# Side-chain swaps in a minibinder against a Clostridium rubrerythrin domain protein

The target is a rubrerythrin diiron-binding domain-containing protein from Clostridium.

Target sequence: MYKLTDLIDKIIKIEELGAELYIKKSEGLEGQENIKILAKALASQERKHIKIYEDFRENIMNCEDIDVEFDIYDKASKLVYEFMHLSVSKEIHEVKDLLDLAIGFEKDYLGLVKRIRGLFVSAPNDMETNNYKLLTVIISQEEEHVRDLESVLKKINTNM

Starting binder: DDYRRRLRRLADDEDFAADEDGEEYAAVTILLLSFLERSDDDDDEDIEEILDEFLDAFERRRR

Structure prediction before any mutation:
């Protein structure tokens, strides 16, 4: 029997890959300290989100872990697999390029988690469940992160 | 604790953003300030290391 925490672990893994992506894209950019600093800041924020999600995950394990029907788990796992195998080829030459990459990644990740949450809803009462509420917390955190990044990009574009 | 004040001063400095290098430093300043305003006090050590690195890079770029 699959558990909700098994699915949350896959979602957390994608956040870890996001943090690694930012660092990897900044490597080898000699003399571009601002891009490297931004990459470290973005990765640090992803790791803060991971800690928040790990704390929620542990609370579920300590109180009541939720069984996930195989069909739902299988569909969610396929969505995660497809996401993890997407290729990222954006070249990074300036700070705005890395910020654009981050916004795009976070929007795609947000879309993924929203699709996964939708798999748990057959009737309106399903939105009162702990699995729906946990995924909603994750979505809310990611929506706030996207808004922050978009606000910064907008300010940069206005000043140019 | 001084980081917010120092970053806000840099973000408000219009002469600082007058060249191409200044525009990138202004963007990073704005982002770091945004992260600090949303940050709780948990992993302060990580963000402080990033802030120290940024401010050191800023001092090296001043001419």
């Amino acid at each position: 029997m699959y558990k909700l925490t098994d699915l949350i672990d896959k979602i957390i893994k994608i956040e870890e890959l996001g943090a690694e992506l930012y660092i990897k894209k900044s490597e080898g950019l000699e003399g571009q300290e601002n891009i490297k600093i931004l990459a470290k800041a973005l990765a640090s924020q992803e790791r803060k989100h991971i800690k928040i999600y790990e704390d929620f995950r542990e609370n579920i394990m300590n109180c009541e872990d939720i069984d996930v029907e195989f069909d739902i788990y299988d569909k969610a796992s396929k969505l995660v697999y497809e996401f993890m195998h997407l290729s990222v080829s954006k070249e990074i030459h300036e700070v705005k390029d890395l910020l654009d990459l981050a916004i795009g990644f976070e929007k795609d990740y947000l879309g993924l988690v929203k699709r996964i949450r939708g798999l748990f809803v057959s009737a309106p009462n399903d939105m009162e469940t702990n699995n729906y509420k946990l995924l909603t917390v994750i979505i809310s955190q990611e929506e706030e992160h996207v808004r922050d990044l978009e606000s910064v990009l907008k300010k940069i574009n206005t000043n140019m | 604790d001084d980081y917010r004040r120092r970053l806000r001063r840099l973000a408000d400095d219009e002469d600082f953003a007058a060249d191409e290098d200044g525009e990138e430093y202004a963007a990073v300043t704005i982002l770091l300030l945004s992260f600090l305003e949303r940050s709780d006090d948990d992993d302060d050590e990580d963000i402080e290391e990033i802030l120290d690195e940024f401010l050191d890079a800023f001092e090296r770029r001043r001419r």

Every structure here is predicted, and every verdict on binding is calculated from those models rather than measured.

## Trial 1: Glu24→Asp and Phe35→Gln

In the starting binder, our first incumbent, Glu24 rests against target Val95, close to the like-charged target Glu94. Binder Phe35 lies on target Ala41 and Gln45.

The pair brings a large predicted loss and is dropped. The binder can no longer be placed reliably, so there are no new contacts to read. Replacing the aromatic ring with a polar amide may cost hydrophobic packing, but the shorter acid at position 24 could also be responsible.

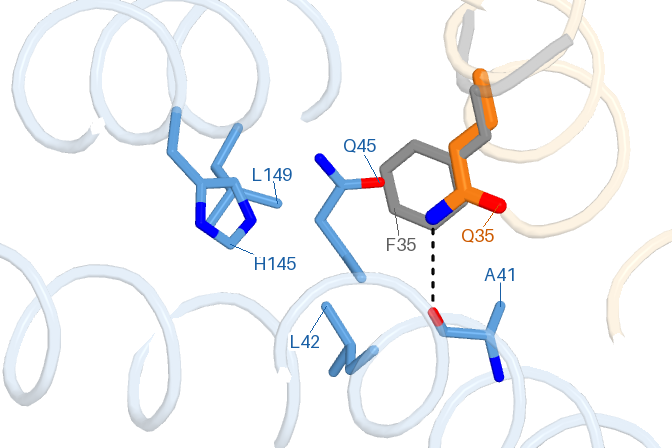
Close-up of Phe35→Gln with target Ala41, Leu42, Gln45, His145 and Leu149, showing the old side chain in gray, the new one in orange and target residues in blue. Only one of the repeated predictions is pictured each time, with dashes for its possible hydrogen bonds; the discussion ignores those that don't recur across predictions.

## Trial 2: Val28→Thr and Asp40→Asn

Binder Val28 touches target Asn34 and Val95, while Asp40 sits in a binder loop without lasting target contact.

Predicted affinity is about unchanged, and the incumbent stays. Thr28 only grazes the same partners, Asn40 remains free, and binder Ser39 loses a hydrogen bond to target Lys48. Threonine's valine-like shape may explain the tolerance.

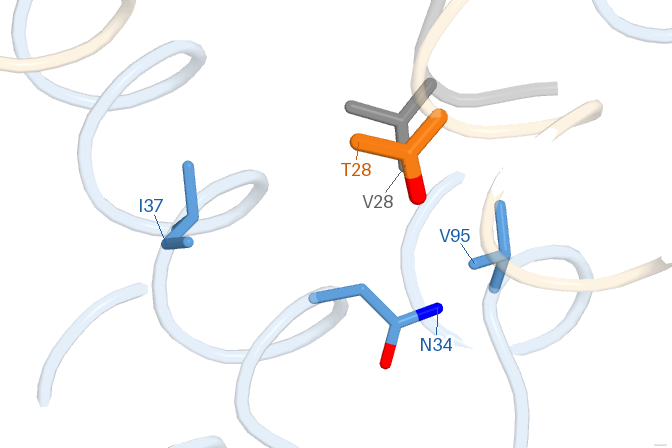
Val28→Thr with target Asn34, Ile37 and Val95.

## Trial 3: Tyr25→Phe

This swap removes the hydroxyl from binder Tyr25, which leans on target Asn34.

It is predicted to be harmless but no improvement, so tyrosine stays. Phe25 keeps the contact, suggesting that the hydroxyl contributes little.

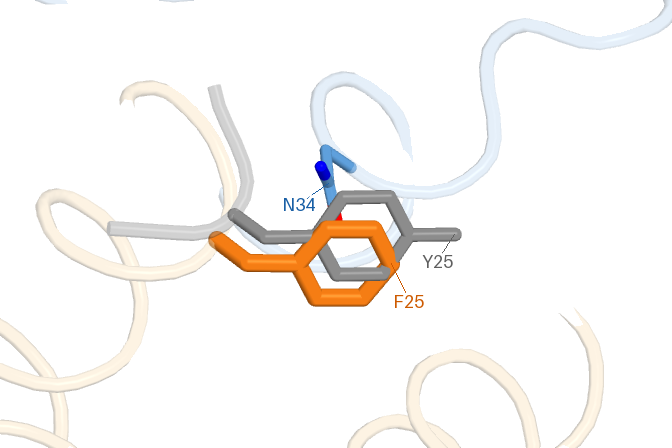
Tyr25→Phe beside target Asn34.

## Trial 4: Glu23→Arg and Arg63→Gln

Binder Glu23 touches Met160 at the end of the target chain. Arg63, the binder's last residue, has no regular partner on the target.

The predicted effect is positive, and this design becomes the incumbent. Arg23 lies against target Asn159, while Gln63 stays unengaged. Binder Glu24 gains hydrogen bonds to target Asn34 and the backbone of target Val95, although some packing elsewhere is lost. Better anchoring of this end of the binder's third helix may explain the gain, but neither swap is tested alone.

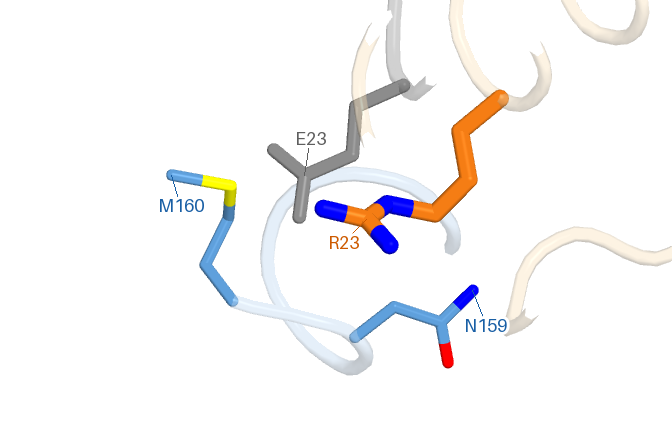
Glu23→Arg with target Asn159 and Met160.

## Trial 5: Ser34→Thr

Binder Ser34, in the third helix, only brushes target Asp148. Threonine adds a methyl group.

The calculation shows no clear preference, and the swap is set aside. Thr34 fits against target Asp148 and Val152, but other contacts rearrange, and the hydrogen bond from binder Glu24 to target Asn34 disappears. Gains and losses may simply cancel.

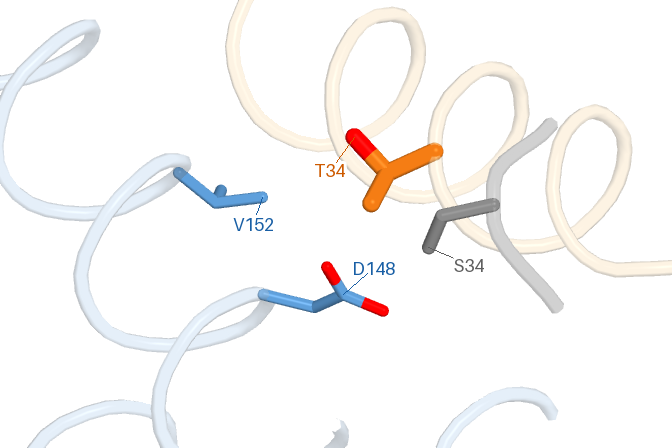
Ser34→Thr with target Asp148 and Val152.

## Trial 6: Leu31→Met and Glu53→Gln

Binder Leu31 nestles among target Leu38, Asp148, Leu149 and Val152. In the fourth helix, binder Glu53 touches target Ile37 and forms a salt bridge with target Lys40.

Predicted affinity decreases, so neither swap is kept. Met31 reaches target Leu99 and leaves Asp148, while Gln53 retains only a hydrogen bond to target Lys40. Flexible methionine may fit the hydrophobic patch less well, or the missing salt bridge may matter; this trial cannot separate the two.

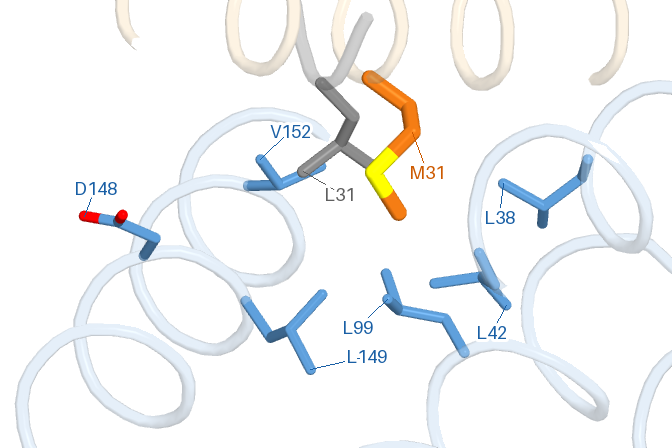
Leu31→Met with target Leu38, Leu42, Leu99, Asp148, Leu149 and Val152.

## Trial 7: Asp2→Asn and Phe16→Leu

Asp2 and Phe16 belong to the binder's first and second helices, and neither engages the target consistently.

The predicted effect is neutral, leaving the incumbent in place. Some interface contacts shift, but both new residues remain outside the interface, which probably explains the indifference.

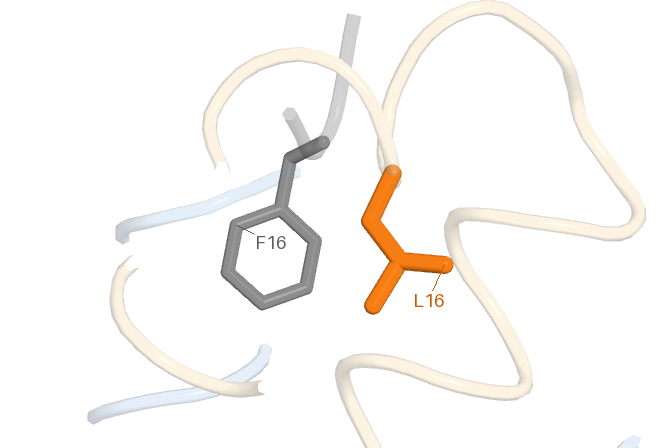
Phe16→Leu, with the old binder laid onto the new pose and no target residue close enough to draw.

## Trial 8: Glu24→Thr and Leu31→Ile

Binder Glu24 hydrogen-bonds to target Asn34 and the Val95 backbone, despite the nearby target Glu94. Binder Leu31 contacts target Leu38, Asp148, Leu149 and Val152.

This combination is disfavored by the calculation and discarded. Thr24 touches target Asn34 and Val95 but makes neither hydrogen bond. Ile31 trades target Asp148 and Leu149 for Leu99 and Ile156. Glutamate's reach may be worth more than relief from charge repulsion, though the altered packing at position 31 is another possible cause.

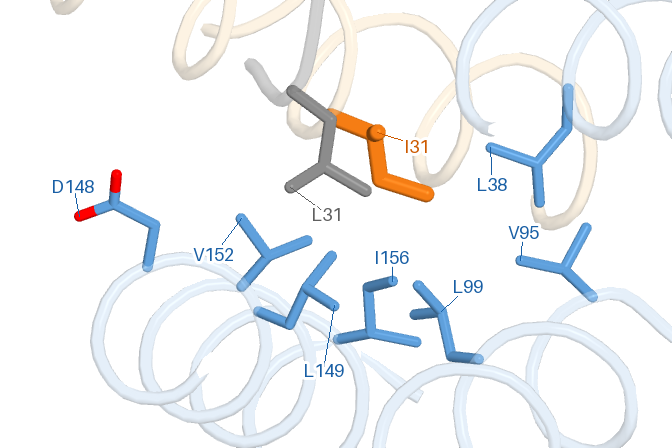
Leu31→Ile with target Leu38, Val95, Leu99, Asp148, Leu149, Val152 and Ile156.

## Trial 9: Glu24→Arg and Ala57→Gln

The first swap reverses the charge of binder Glu24, which hydrogen-bonds to target Asn34 and Val95 beside target Glu94. The second enlarges binder Ala57, which touches target Glu33.

Predicted affinity decreases sharply, no dependable binding arrangement emerges, and the incumbent stands. Arginine might seem a natural partner for Glu94, but it cannot accept a hydrogen bond from the target backbone as glutamate can. Gln57 could also crowd the interface.

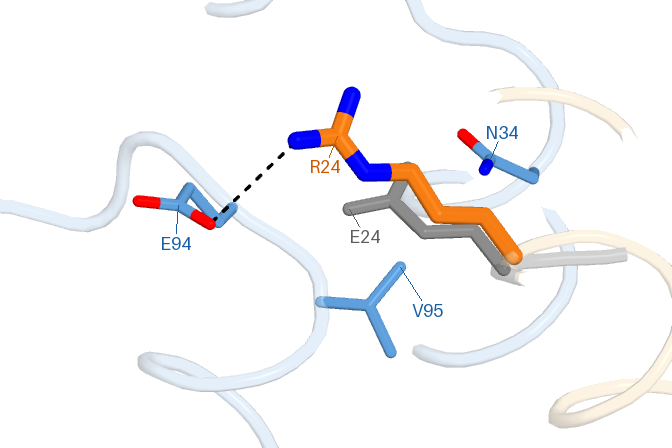
Glu24→Arg with target Asn34, Glu94 and Val95.

## Trial 10: Phe16→Met, Arg23→Lys and Leu31→Lys

On the binder, Phe16 is outside the interface, Arg23 touches target Asn159, and Leu31 sits among target Leu38, Asp148, Leu149 and Val152.

The set is predicted to be very harmful and is rejected. The binder's placement becomes too uncertain to assign contacts. Lys31 is the likeliest cause, since burying a charge among hydrophobic side chains is costly, but the other swaps cannot be cleared.

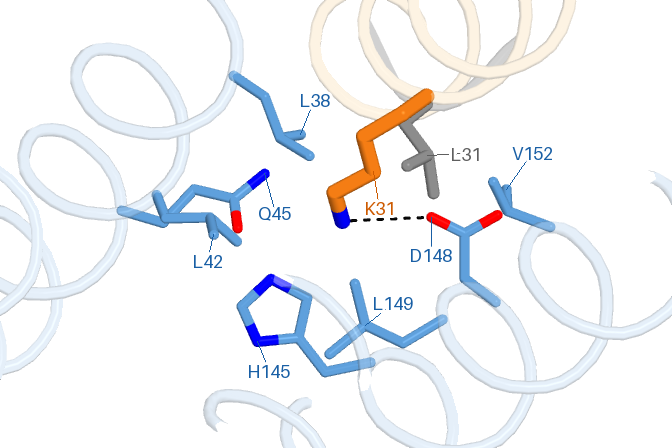
Leu31→Lys with target Leu38, Leu42, Gln45, His145, Asp148, Leu149 and Val152.

## Trial 11: Ala27→Ile and Leu31→Val

Binder Ala27 touches target Ile156. One helical turn along, binder Leu31 meets target Leu38, Asp148, Leu149 and Val152.

Together these swaps yield a predicted gain and a new incumbent. Ile27 spans target Val95, Ile156 and Met160, while Val31 keeps only target Leu38. Binder Phe35 picks up target Leu149, and binder Glu24 gives up its hydrogen bond to target Asn34. Enlarging one hydrophobic residue while shrinking its neighbor may match the surface better, although their separate contributions are unknown.

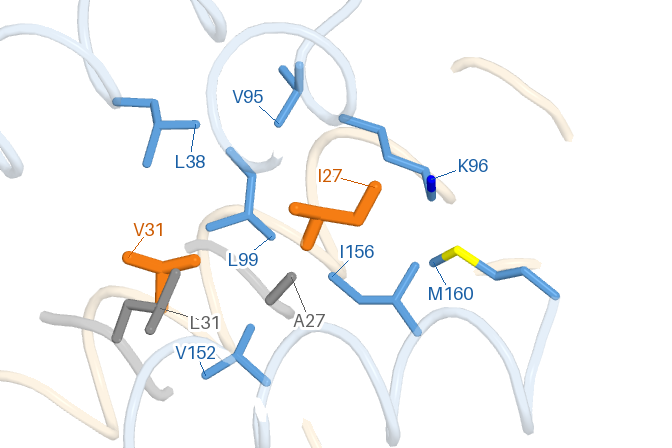
Leu31→Val and Ala27→Ile with target Leu38, Val95, Lys96, Leu99, Val152, Ile156 and Met160.

## Trial 12: Ala17→Ser, Ala26→Ser and Glu53→Gln

Binder Ala17 and Ala26 have no persistent target contacts. Binder Glu53 touches target Ile37 and pairs with target Lys40.

Predicted affinity holds roughly steady, and the swaps are not adopted. The serines stay free, Gln53 hydrogen-bonds to target Lys40, and binder Ser39 bonds to target Lys48. The salt bridge thus looks replaceable. That points toward Met31 as the problem in trial 6, though the surrounding sequence differs.

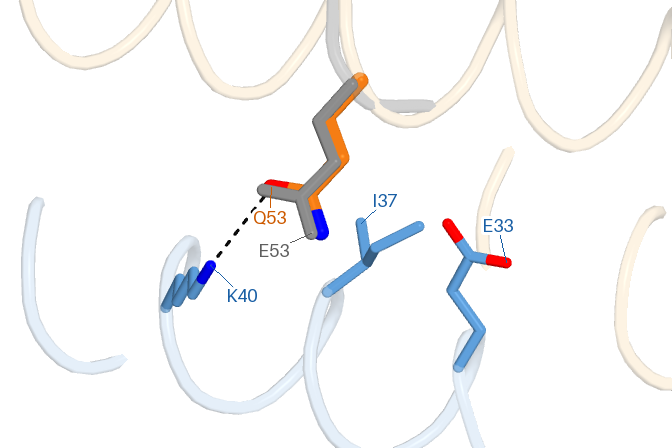
Glu53→Gln with target Glu33, Ile37 and Lys40.

## Trial 13: Ile47→Leu

Ile47, in the binder's fourth helix, makes only glancing contact with target Ser44.

The swap is predicted to be helpful and joins the incumbent. Leu47 has no consistent target contact, so the interface does not explain the result. Leucine generally suits helices better than isoleucine and might steady the binder's own fold.

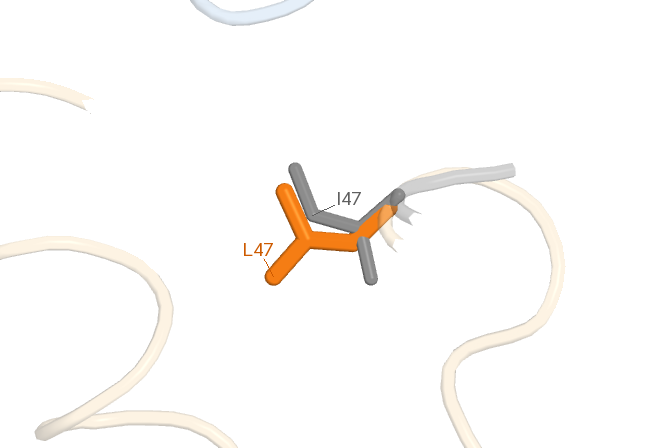
Ile47→Leu, with no target residue near enough to draw.

## Trial 14: Ser34→Thr, Leu36→Phe and Leu51→Ile

Binder Ser34 skims target Asp148 and Val152. Binder Leu36 and Leu51 do not engage the target.

Predicted affinity increases, and all three swaps are carried forward. Thr34 settles against target Asp148 and Val152, and binder Val31 also reaches Val152. Phe36 and Ile51 stay off the target. Since Thr34 alone was neutral in trial 5, the benefit may depend on the swaps accepted since then, or on Phe36 and Ile51 adjusting the binder's internal packing.

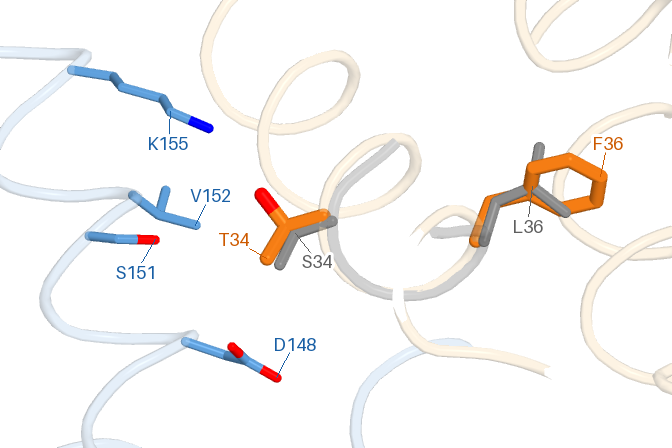
Ser34→Thr and Leu36→Phe with target Asp148, Ser151, Val152 and Lys155.

## Trial 15: Arg8→Gln and Ile30→Leu

Binder Arg8 lies outside the interface, while binder Ile30 rests on target Val152 and Lys155.

There is no clear predicted gain or loss, so the incumbent remains. Gln8 finds no partner, and Leu30 keeps both of isoleucine's, though neighboring packing loosens. Either hydrophobic shape seems adequate here.

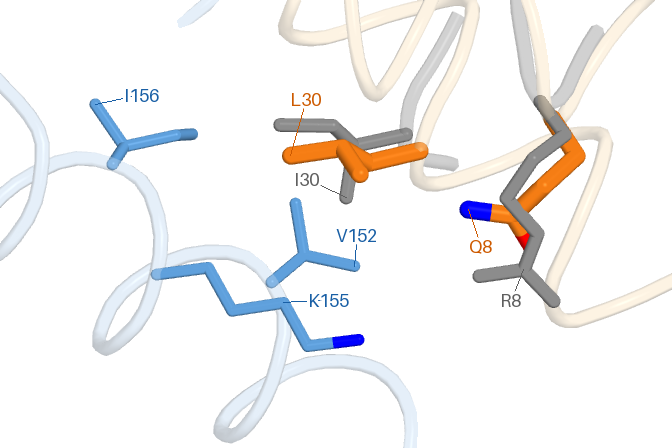
Ile30→Leu and Arg8→Gln with target Val152, Lys155 and Ile156.

## Trial 16: Ala18→Lys

Ala18, in the binder's second helix, has no lasting contact with the target.

The predicted effect is negligible, and alanine is retained. Binder Ile27 loses touch with target Met160, but Lys18 itself engages nothing on the target, so its charge probably has little influence.

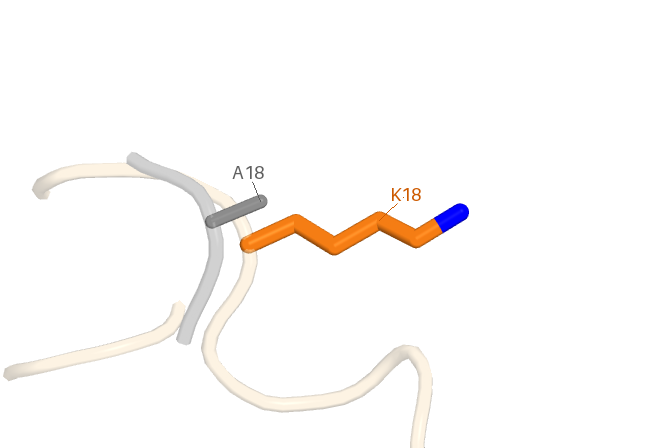
Ala18→Lys, with no target residue within drawing range.

## Trial 17: Asp21→Glu and Tyr25→Phe

Both binder residues face target Asn34, Asp21 touching it lightly and Tyr25 more fully.

The calculation favors neither version, and the incumbent is kept. Glu21 is still only in light contact, and Phe25 preserves the ring's packing. As in trial 3, the hydroxyl appears dispensable.

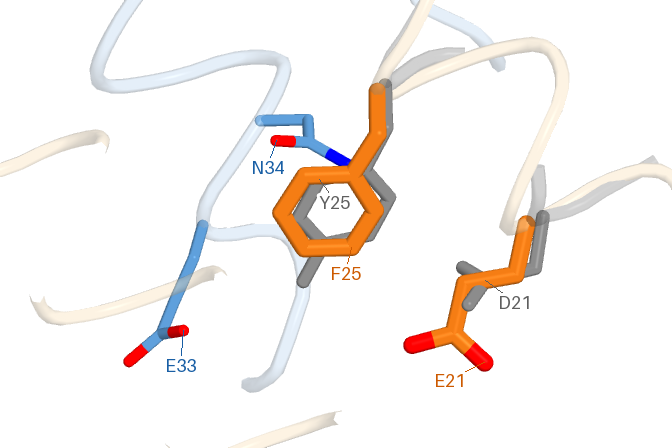
Tyr25→Phe and Asp21→Glu with target Glu33 and Asn34.

## Trial 18: Glu20→Pro and Phe35→Arg

Binder Glu20 sits near the like-charged target Glu94. Binder Phe35 covers target Ala41, Leu42, Gln45, His145 and Leu149.

The predicted effect is negative, and both swaps are dropped. Pro20 has no target partner. Arg35 hydrogen-bonds to target Ser44, Gln45 and the Ala41 backbone, but abandons the leucines and approaches the positive target Lys48. Polar bonds probably cannot replace the ring's hydrophobic packing, consistent with trial 1, although proline may also disturb the helix.

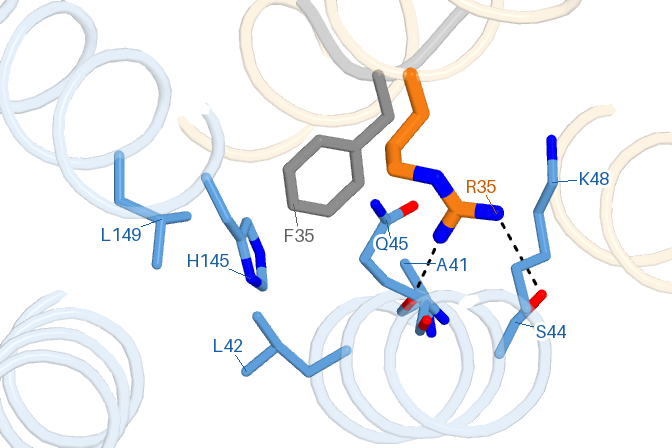
Phe35→Arg with target Ala41, Leu42, Ser44, Gln45, Lys48, His145 and Leu149.

## The resulting design

The best design comes from trial 14 and carries Glu23→Arg, Ala27→Ile, Leu31→Val, Ser34→Thr, Leu36→Phe, Ile47→Leu, Leu51→Ile and Arg63→Gln. It shows a large predicted gain over the start, with a confidently modelled interface.

Final binder: DDYRRRLRRLADDEDFAADEDGREYAIVTIVLLTFFERSDDDDDEDLEEIIDEFLDAFERRRQ

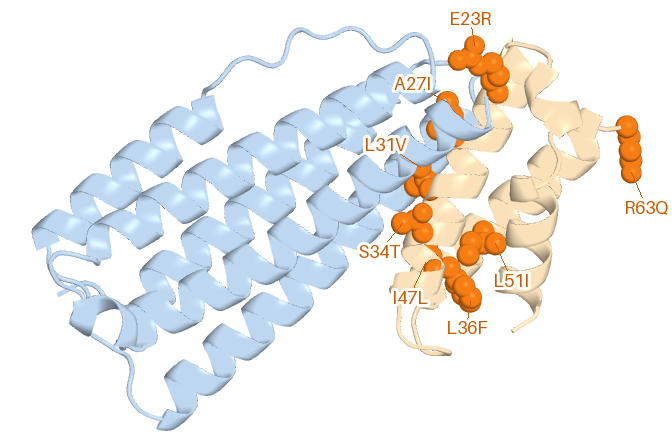
The whole final complex, with the target pale blue, the binder pale orange and side chains that differ from the start as orange spheres.

## What this target wants from a binder

The predictions favor a largely hydrophobic stripe along the binder's third helix. Ile27 covers target Val95, Ile156 and Met160, paired with a compact Val31 against target Leu38 and Val152. Aromatic Phe35 fills the patch around target Ala41, Leu42 and Leu149. Thr34 adds packing on target Asp148 and Val152, while position 30 accepts isoleucine or leucine and position 25 tyrosine or phenylalanine.

At the edges, the favored design keeps binder Glu24 bonded to the target Val95 backbone and Arg23 against target Met160. Salt bridges link binder Arg38 to target Glu144 and Asp148, binder Asp44 to target Lys48, and binder Arg60 to target Glu33, though these residues are never varied. On the fourth helix, Ile50 and Phe54 cover the stretch from target Ile37 to Ala41, and position 53 can meet target Lys40 with an acid or an amide. Hydrophobic residues off the interface also merit attention, as Leu47 shows.

The predictions disfavor designs that put a charge at position 31, make position 35 polar or replace Glu24. Each of those warnings comes from combined swaps, so they are best read as patterns to avoid rather than proven effects of single residues.